Designing a minibinder against a bacterial DUF2703 domain-containing protein

The target was a bacterial DUF2703 domain-containing protein.

Target sequence: MRIELLYYPECPSHERALELLRDALALEGIDAPIEVIRIDTQQQAEQYRFVGSPTIRIDGREVQPQPHLPYRLTCRAFLHEDGRLSPLPSLATLRAALRNTHPEGGDEDGNRSIGI

Starting binder sequence: SALRLIRIMEKNNVDFDEKYGYTDDEMIIFIKSFLEHRGIDPALFTREDYRLAVASDRRRKAQ

The two are predicted to dock like this:
């Protein structure tokens, strides 16, 4: 599993984002390193398809993608389950993204494939 | 004005309650970036606007 945290240092959320992502990994029982990537220039934002800080990718899939946003050195917002906007994804959103390598919900070869 | 900015934040369900643990300075940075995405000059948003927005949001939630 490949985990990437992309951030812009002028947005104050990336340390909390890193801690939250570590908590989600621990709760899901996943032992994987987090690649932390600093985005400093507009050229880097375009190269990494960075719409704002933080951007989290799991196996190349962006957590809560916002494809209508331009690539920019800025903060971004995440939608939480209660309909509120936050500078960070919810823990539940991160855990679901870690379980869902597609198809989602951890249904695939989860515990069911052990027997038959 | 501050009233227009408050309506925009409420329409987008921005929550000013402290359960996220951000300081006022951190929240102001986040809000300015959100306004910028909406095409609003972030310089129009002041610390007084922030205080008014927080007070308005708390009053709405107390109902």
């Amino acid at each position: 599993m490949r985990i990437e945290l992309l951030y812009y240092p002028e947005c104050p959320s990336h340390e909390r984002a890193l801690e939250l992502l570590r908590d989600a990994l621990a709760l899901e029982g996943i032992d994987a390193p987090i690649e932390v990537i600093r985005i400093d220039t507009q050229q880097q934002a375009e190269q990494y398809r960075f719409v704002g800080s933080p951007t989290i990718r799991i196996d190349g899939r962006e957590v809560q993608p916002q494809p209508h946003l331009p690539y920019r050195l800025t903060c971004r917002a995440f939608l939480h389950e209660d309909g509120r906007l936050s500078p960070l994804p919810s823990l539940a959103t991160l855990r679901a993204a870690l379980r869902n390598t597609h198809p989602e919900g951890g249904d695939e070869d989860g515990n069911r494939s052990i027997g038959i | 004005s501050a009233l227009r900015l408050i309506r925009i934040m409420e329409k987008n369900n921005v929550d000013f309650d402290e359960k996220y643990g951000y300081t006022d300075d951190e929240m102001i940075i986040f809000i300015k970036s959100f306004l910028e995405h909406r095409g609003i000059d972030p310089a129009l948003f002041t610390r007084e606007d922030y205080r008014l927005a927080v007070a308005s949001d708390r009053r709405r939630k107390a109902q």

All structures and effects on binding described here were computational predictions, and none was measured.

1. Changing the binder's loop residue Tyr20 to Val was computed to be unfavorable. The tyrosine had rested against target His80, and with valine the complex could not be modelled reliably. Perhaps the short side chain could not replace the ring's reach. The starting design remained the reference, meaning the best design so far, on which each trial was built.

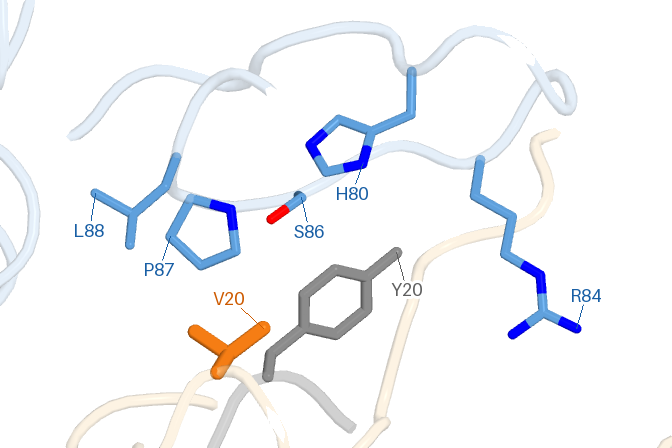
Binder Tyr20 to Val, with the old side chain in gray, the new one in orange, and target His80, Arg84, Ser86, Pro87 and Leu88 in blue. The close-ups each come from a single predicted structure, whose polar contacts are dashed; only those that persist from model to model count as bonds in the text.

2. In the binder's second helix, Phe34 to Ser was computed to be unfavorable. Phenylalanine had packed against target Leu85, whereas the serine variant found no dependable placement. A small polar group was probably a poor partner for that hydrophobic side chain, and Phe34 stayed.

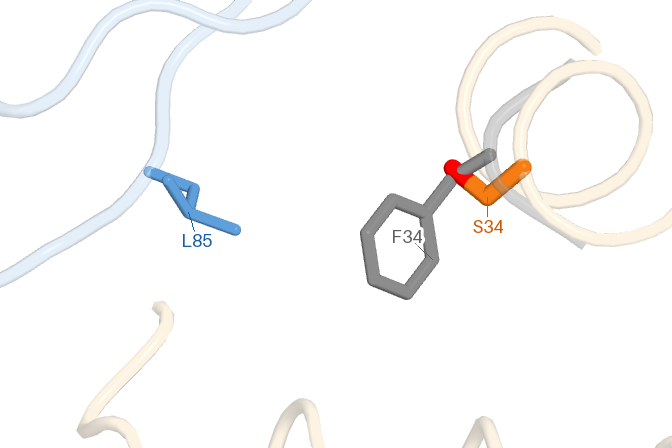
Binder Phe34 to Ser beside target Leu85, with the variant laid onto the earlier design's pose.

3. The prediction for Lys19 to Glu, a charge reversal in the binder's loop, was unfavorable. Lys19 had made no lasting contact with the target, yet the substitution left the binding mode uncertain. The contacts did not explain this, and the lysine was retained.

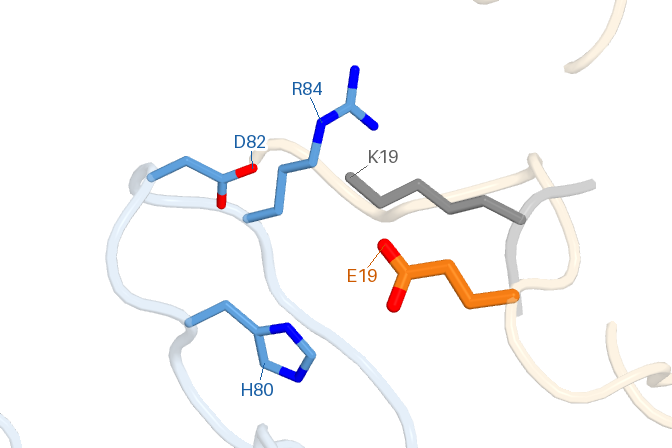
Binder Lys19 to Glu, with target His80, Asp82 and Arg84.

4. Phe30 to Trp and His37 to Asn, made together in the second helix, were computed to be favorable. Tryptophan preserved the packing against target Ala77, Ser86 and Pro87 and added a hydrogen bond to the backbone of target Arg76, something an indole NH can offer and a phenyl ring cannot. His37 had only grazed the target, while Asn37 hydrogen-bonded to target Arg72 and Thr74. Binder Ser33 also gained a hydrogen bond to the backbone of target Cys75. Neither substitution could be credited alone, and both entered the reference.

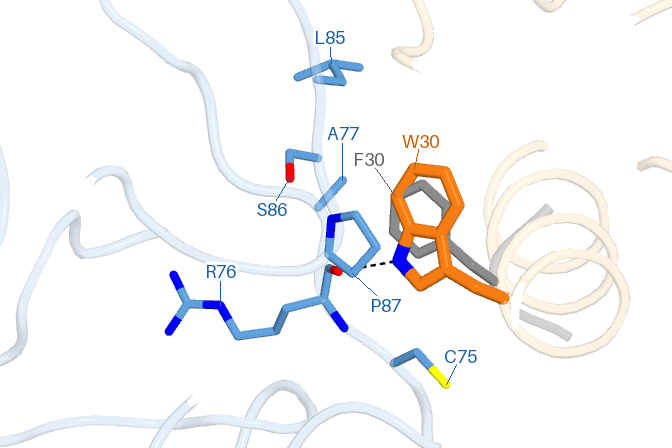
Binder Phe30 to Trp, with target Cys75, Arg76, Ala77, Leu85, Ser86 and Pro87.

5. Glu26 to Gln, in the same helix, was computed to be about neutral. Glutamine still lay against target Pro12 but gave up the salt bridge to target Arg16, while binder Met27 picked up packing on target Pro87. The charge pair thus seemed dispensable here, although the reference kept Glu26.

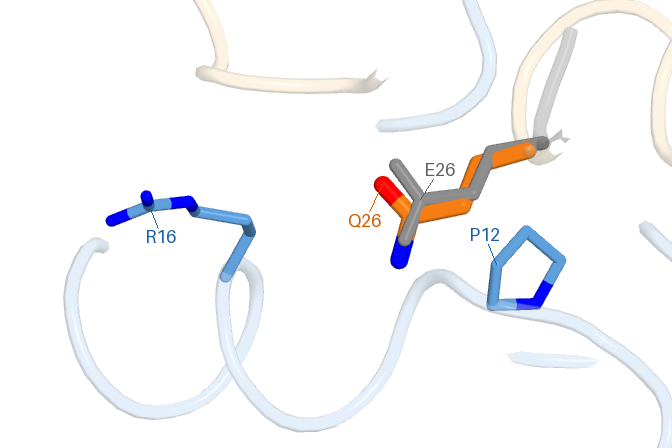
Binder Glu26 to Gln, with target Pro12 and Arg16.

6. A strongly unfavorable effect was computed for Trp30 to Asn. Without the indole that had bonded to target Arg76 and covered target Ala77, Ser86 and Pro87, the binder could not be placed with confidence. Asparagine can also donate a hydrogen bond, so the likelier loss was the broad aromatic surface shared by phenylalanine and tryptophan. Trp30 stayed.

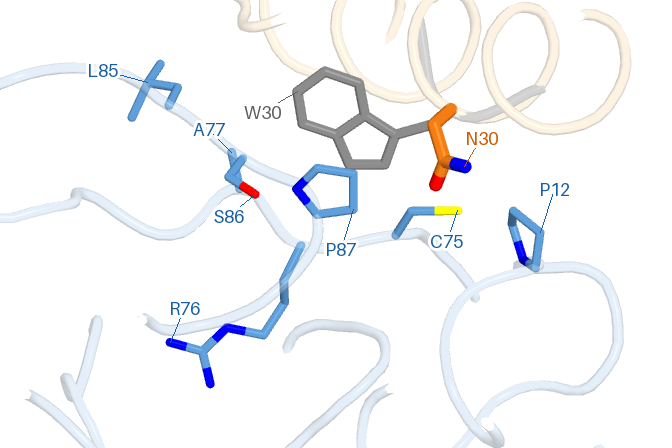
Binder Trp30 to Asn, laid onto the earlier design's pose, with target residues including Arg76, Ala77, Ser86 and Pro87.

7. Arg38 to Leu, in the second helix, was computed to be favorable and was carried forward. Arginine had just brushed target Leu85, and leucine made no persistent contact. The changes appeared in the binder's loop: Lys19 hydrogen-bonded to target His80, Tyr20 packed against target Leu20, and Asp15 came near the like-charged target Asp82. The benefit was therefore probably indirect.

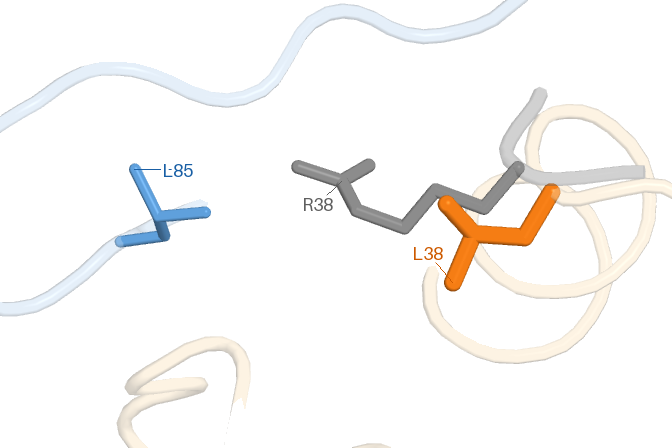
Binder Arg38 to Leu, with target Leu85.

8. Glu26 to Tyr came out as unfavorable in the computation and was dropped. The ring packed against target Pro12, Ser13 and Pro87, but the salt bridge to target Arg16 was gone. Binder Tyr22 traded packing on target Ser13 for a hydrogen bond to target Ser86, and binder Lys19 and Tyr20 lost hydrogen bonds. Since glutamine had given up the same salt bridge without evident cost, the ring's bulk may have disturbed the neighboring loop.

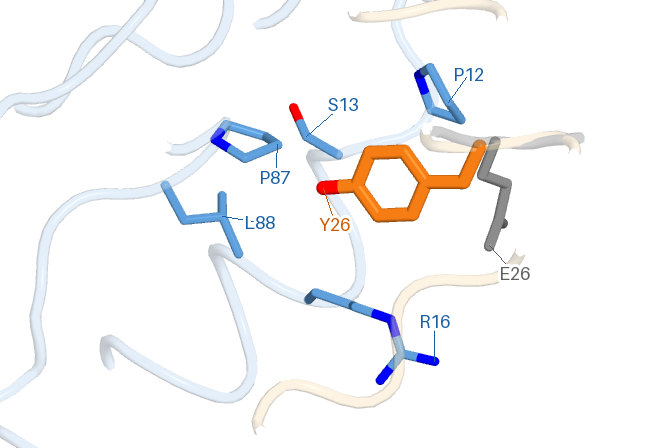
Binder Glu26 to Tyr, with target Pro12, Ser13, Arg16, Pro87 and Leu88.

9. The computed effect of Asn37 to Trp was unfavorable. Hydrogen bonds to target Arg72 and Thr74 gave way to packing on target Leu69, and binder Trp30 shifted its contact from target Cys75 to Leu85. This polar patch appeared to suit a compact amide better than a large ring, and the reference kept Asn37.

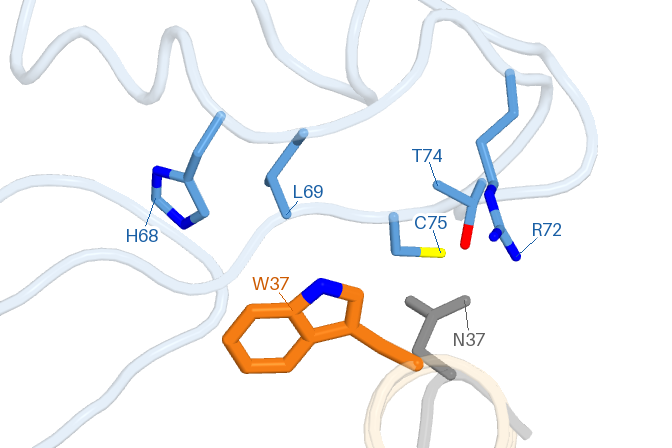
Binder Asn37 to Trp, with target His68, Leu69, Arg72, Thr74 and Cys75.

10. Asp17 to Glu, which lengthened an acidic side chain in the loop, was computed to be favorable. Neither residue held a steady contact with the target. Binder Tyr20 left target Leu20 and stopped packing on target His80 but gained a hydrogen bond to the backbone of target Leu88. Binder Lys19 lost its bond to target His80, and binder Trp30 gained packing on target Leu85. These mixed changes offered no clear cause. Glu17 joined the reference.

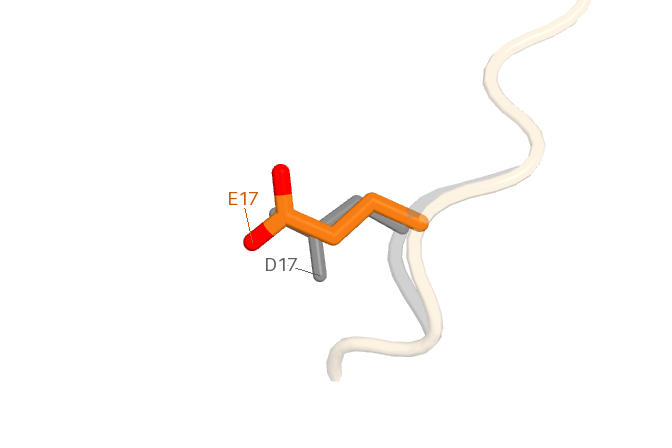
Binder Asp17 to Glu, with no target residue close enough to be drawn.

11. Together, Thr23 to Trp in the loop and Met27 to Trp in the second helix were computed to be strongly unfavorable. Thr23 had made no steady contact and Trp23 only skimmed target Arg16, while Trp27 lost methionine's light touch on target Pro87. Binder Asn13 and Tyr22 gained contacts, but Tyr20 lost its hydrogen bonds to target His80 and Leu88. The added bulk may have shifted the loop, though the blame could not be divided. Neither substitution was kept.

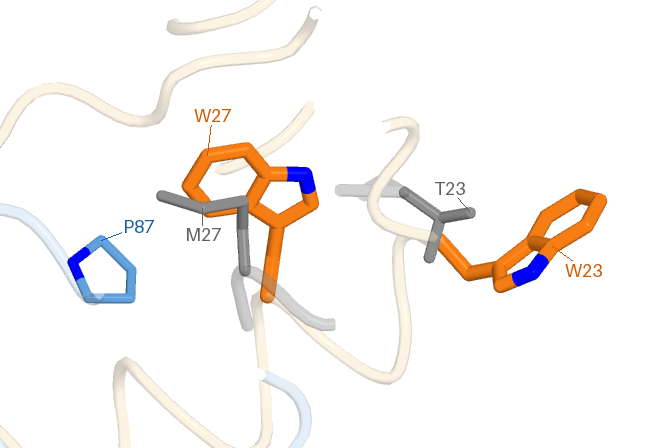
Binder Met27 to Trp and Thr23 to Trp, with target Pro87.

12. Little change was computed for Glu18 to Asp. This loop position had no regular partner on the target with either acid, which was consistent with the result. The reference stayed as it was.

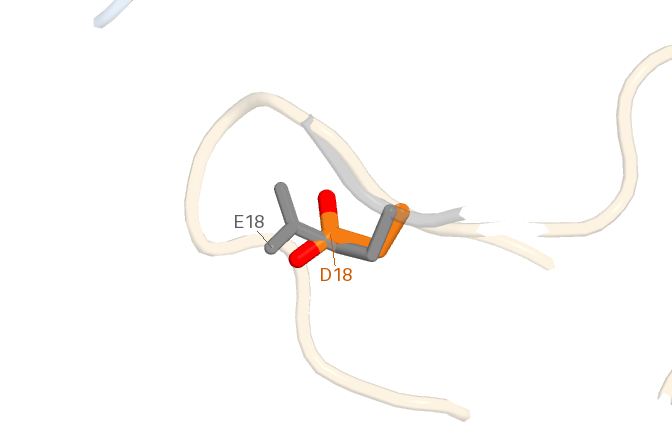
Binder Glu18 to Asp, with no target residue near enough to show.

13. Pairing Glu26 to Gln with Ser33 to Asn, both in the second helix, was computed to be strongly unfavorable. Gln26 again lacked the salt bridge to target Arg16, while Asn33 reproduced serine's hydrogen bonds to target Thr74 and Cys75 and its packing on the latter. Binder Trp30 lost contact with target Leu85, and Tyr20 lost its bond to target Leu88. Because Gln26 alone had been neutral in an earlier reference, suspicion fell on the larger residue at position 33 or on the combination. Both were discarded.

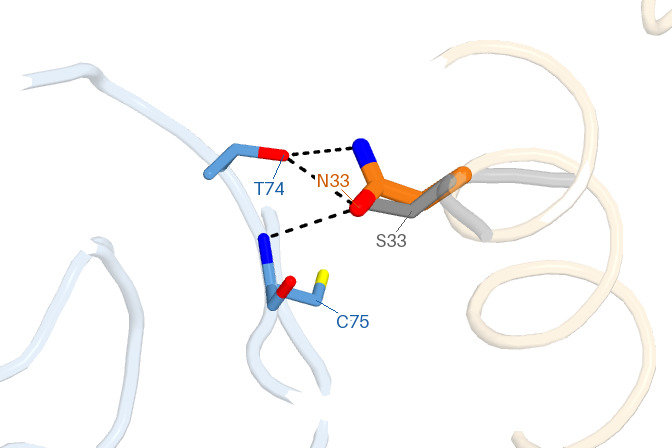
Binder Ser33 to Asn, with target Thr74 and Cys75.

14. In the binder's first helix, Glu10 to Gln was computed to be unfavorable and was not adopted. Neither side chain engaged the target steadily. Binder Asn13 gained contacts with target Gly83 and Arg84, while binder Tyr20 lost hydrogen bonds to target His80 and Leu88. Why removing this charge mattered remained unclear.

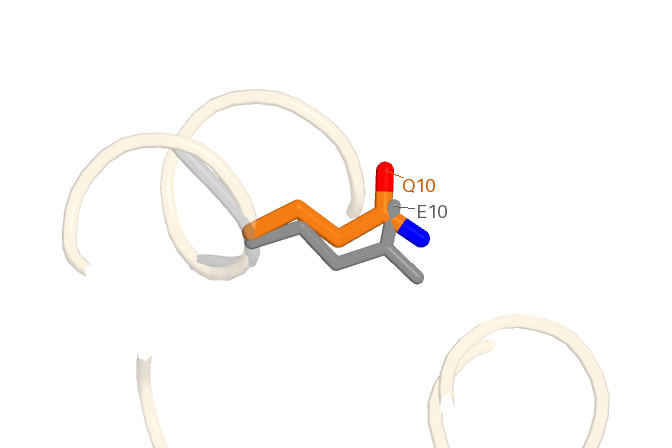
Binder Glu10 to Gln, with no target residue within drawing range.

15. Phe34 to Ala in the second helix, combined with Arg60 to Ser in the third, gave a strongly unfavorable prediction. Alanine lost the packing on target Leu85, serine removed a positive charge near target Arg84, and binder Tyr20 lost hydrogen bonds. Relieving a repulsion would ordinarily help, so the missing ring was the likelier cause, as in trial 2, although neither substitution was isolated. The reference was unchanged.

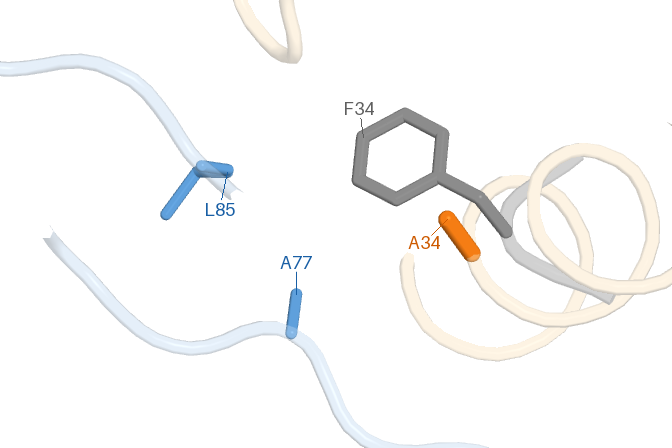
Binder Phe34 to Ala, with target Ala77 and Leu85.

16. Asp57 to Tyr, in the third helix, was computed to be strongly favorable. Aspartate had formed a salt bridge with target Arg84, whereas tyrosine had no stable target contact. Binder Glu17 now paired with that arginine, Phe16 packed against target Pro87, and the backbone of Asp15 hydrogen-bonded to target Ser86. Asp15 also no longer sat close to target Asp82, though Tyr20 lost its bonds to target His80 and Leu88. Removing a competing acid may have freed the arginine to engage the binder's loop. Tyr57 was kept.

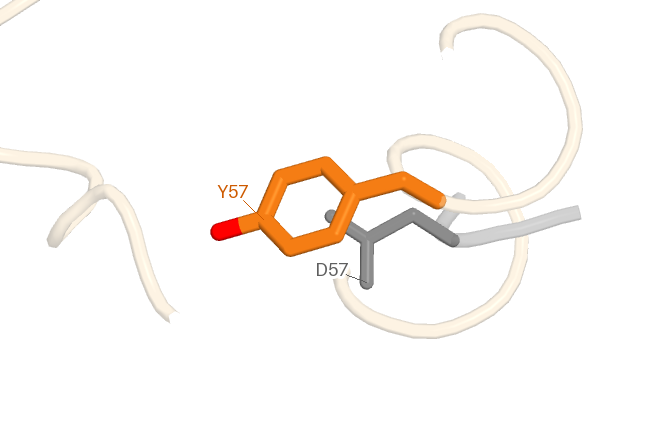
Binder Asp57 to Tyr, with the old binder laid onto the new pose and no target residue close enough to be drawn.

The best design overall carried Asp17 to Glu, Phe30 to Trp, His37 to Asn, Arg38 to Leu and Asp57 to Tyr. It was computed to be far more favorable than the start, and its interface was predicted with confidence.

Final binder sequence: SALRLIRIMEKNNVDFEEKYGYTDDEMIIWIKSFLENLGIDPALFTREDYRLAVASYRRRKAQ

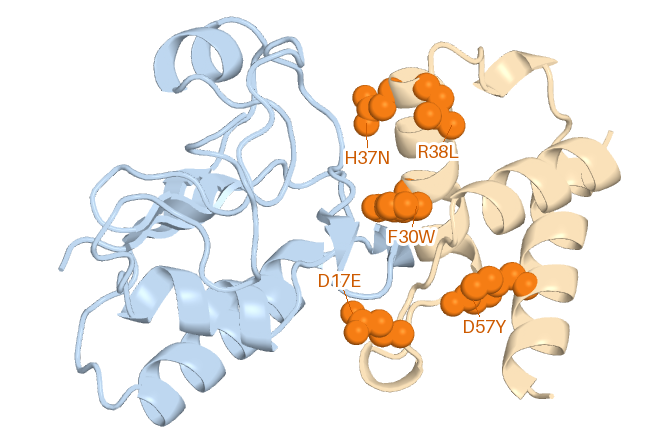
The whole final complex, with the target in pale blue, the binder in pale orange and the side chains that differ from the start as orange spheres.

The predictions favored a binder whose second helix laid aromatic side chains on the target: Trp30 against target Ala77 and Pro87, with a hydrogen bond to the backbone of target Arg76, and Phe34 against target Ala77 and Leu85. Beside them, they favored compact polar residues, with Ser33 on target Cys75 and Asn37 bonded to target Arg72 and Cys75. Binder Glu36 also paired with target Arg72 but was never varied. Position 26, facing target Pro12 and Arg16, accepted glutamate or, as a lone substitution, glutamine.

In the favored binder loop, Asn13 and Asp15 made backbone hydrogen bonds with target Leu85, the acids Asp15 and Glu17 met target Arg84, and the rings of Phe16, Tyr20 and Tyr22 together covered target Pro12, Arg16, Pro87 and Leu88. Binder Leu38 and Tyr57 seemed to help indirectly. The predictions argued against shrinking the binder's aromatics at 20, 30 or 34, placing large rings at 26 or 37, reversing the charge at 19 or neutralizing it at 10, and introducing Trp23 with Trp27 or Gln26 with Asn33.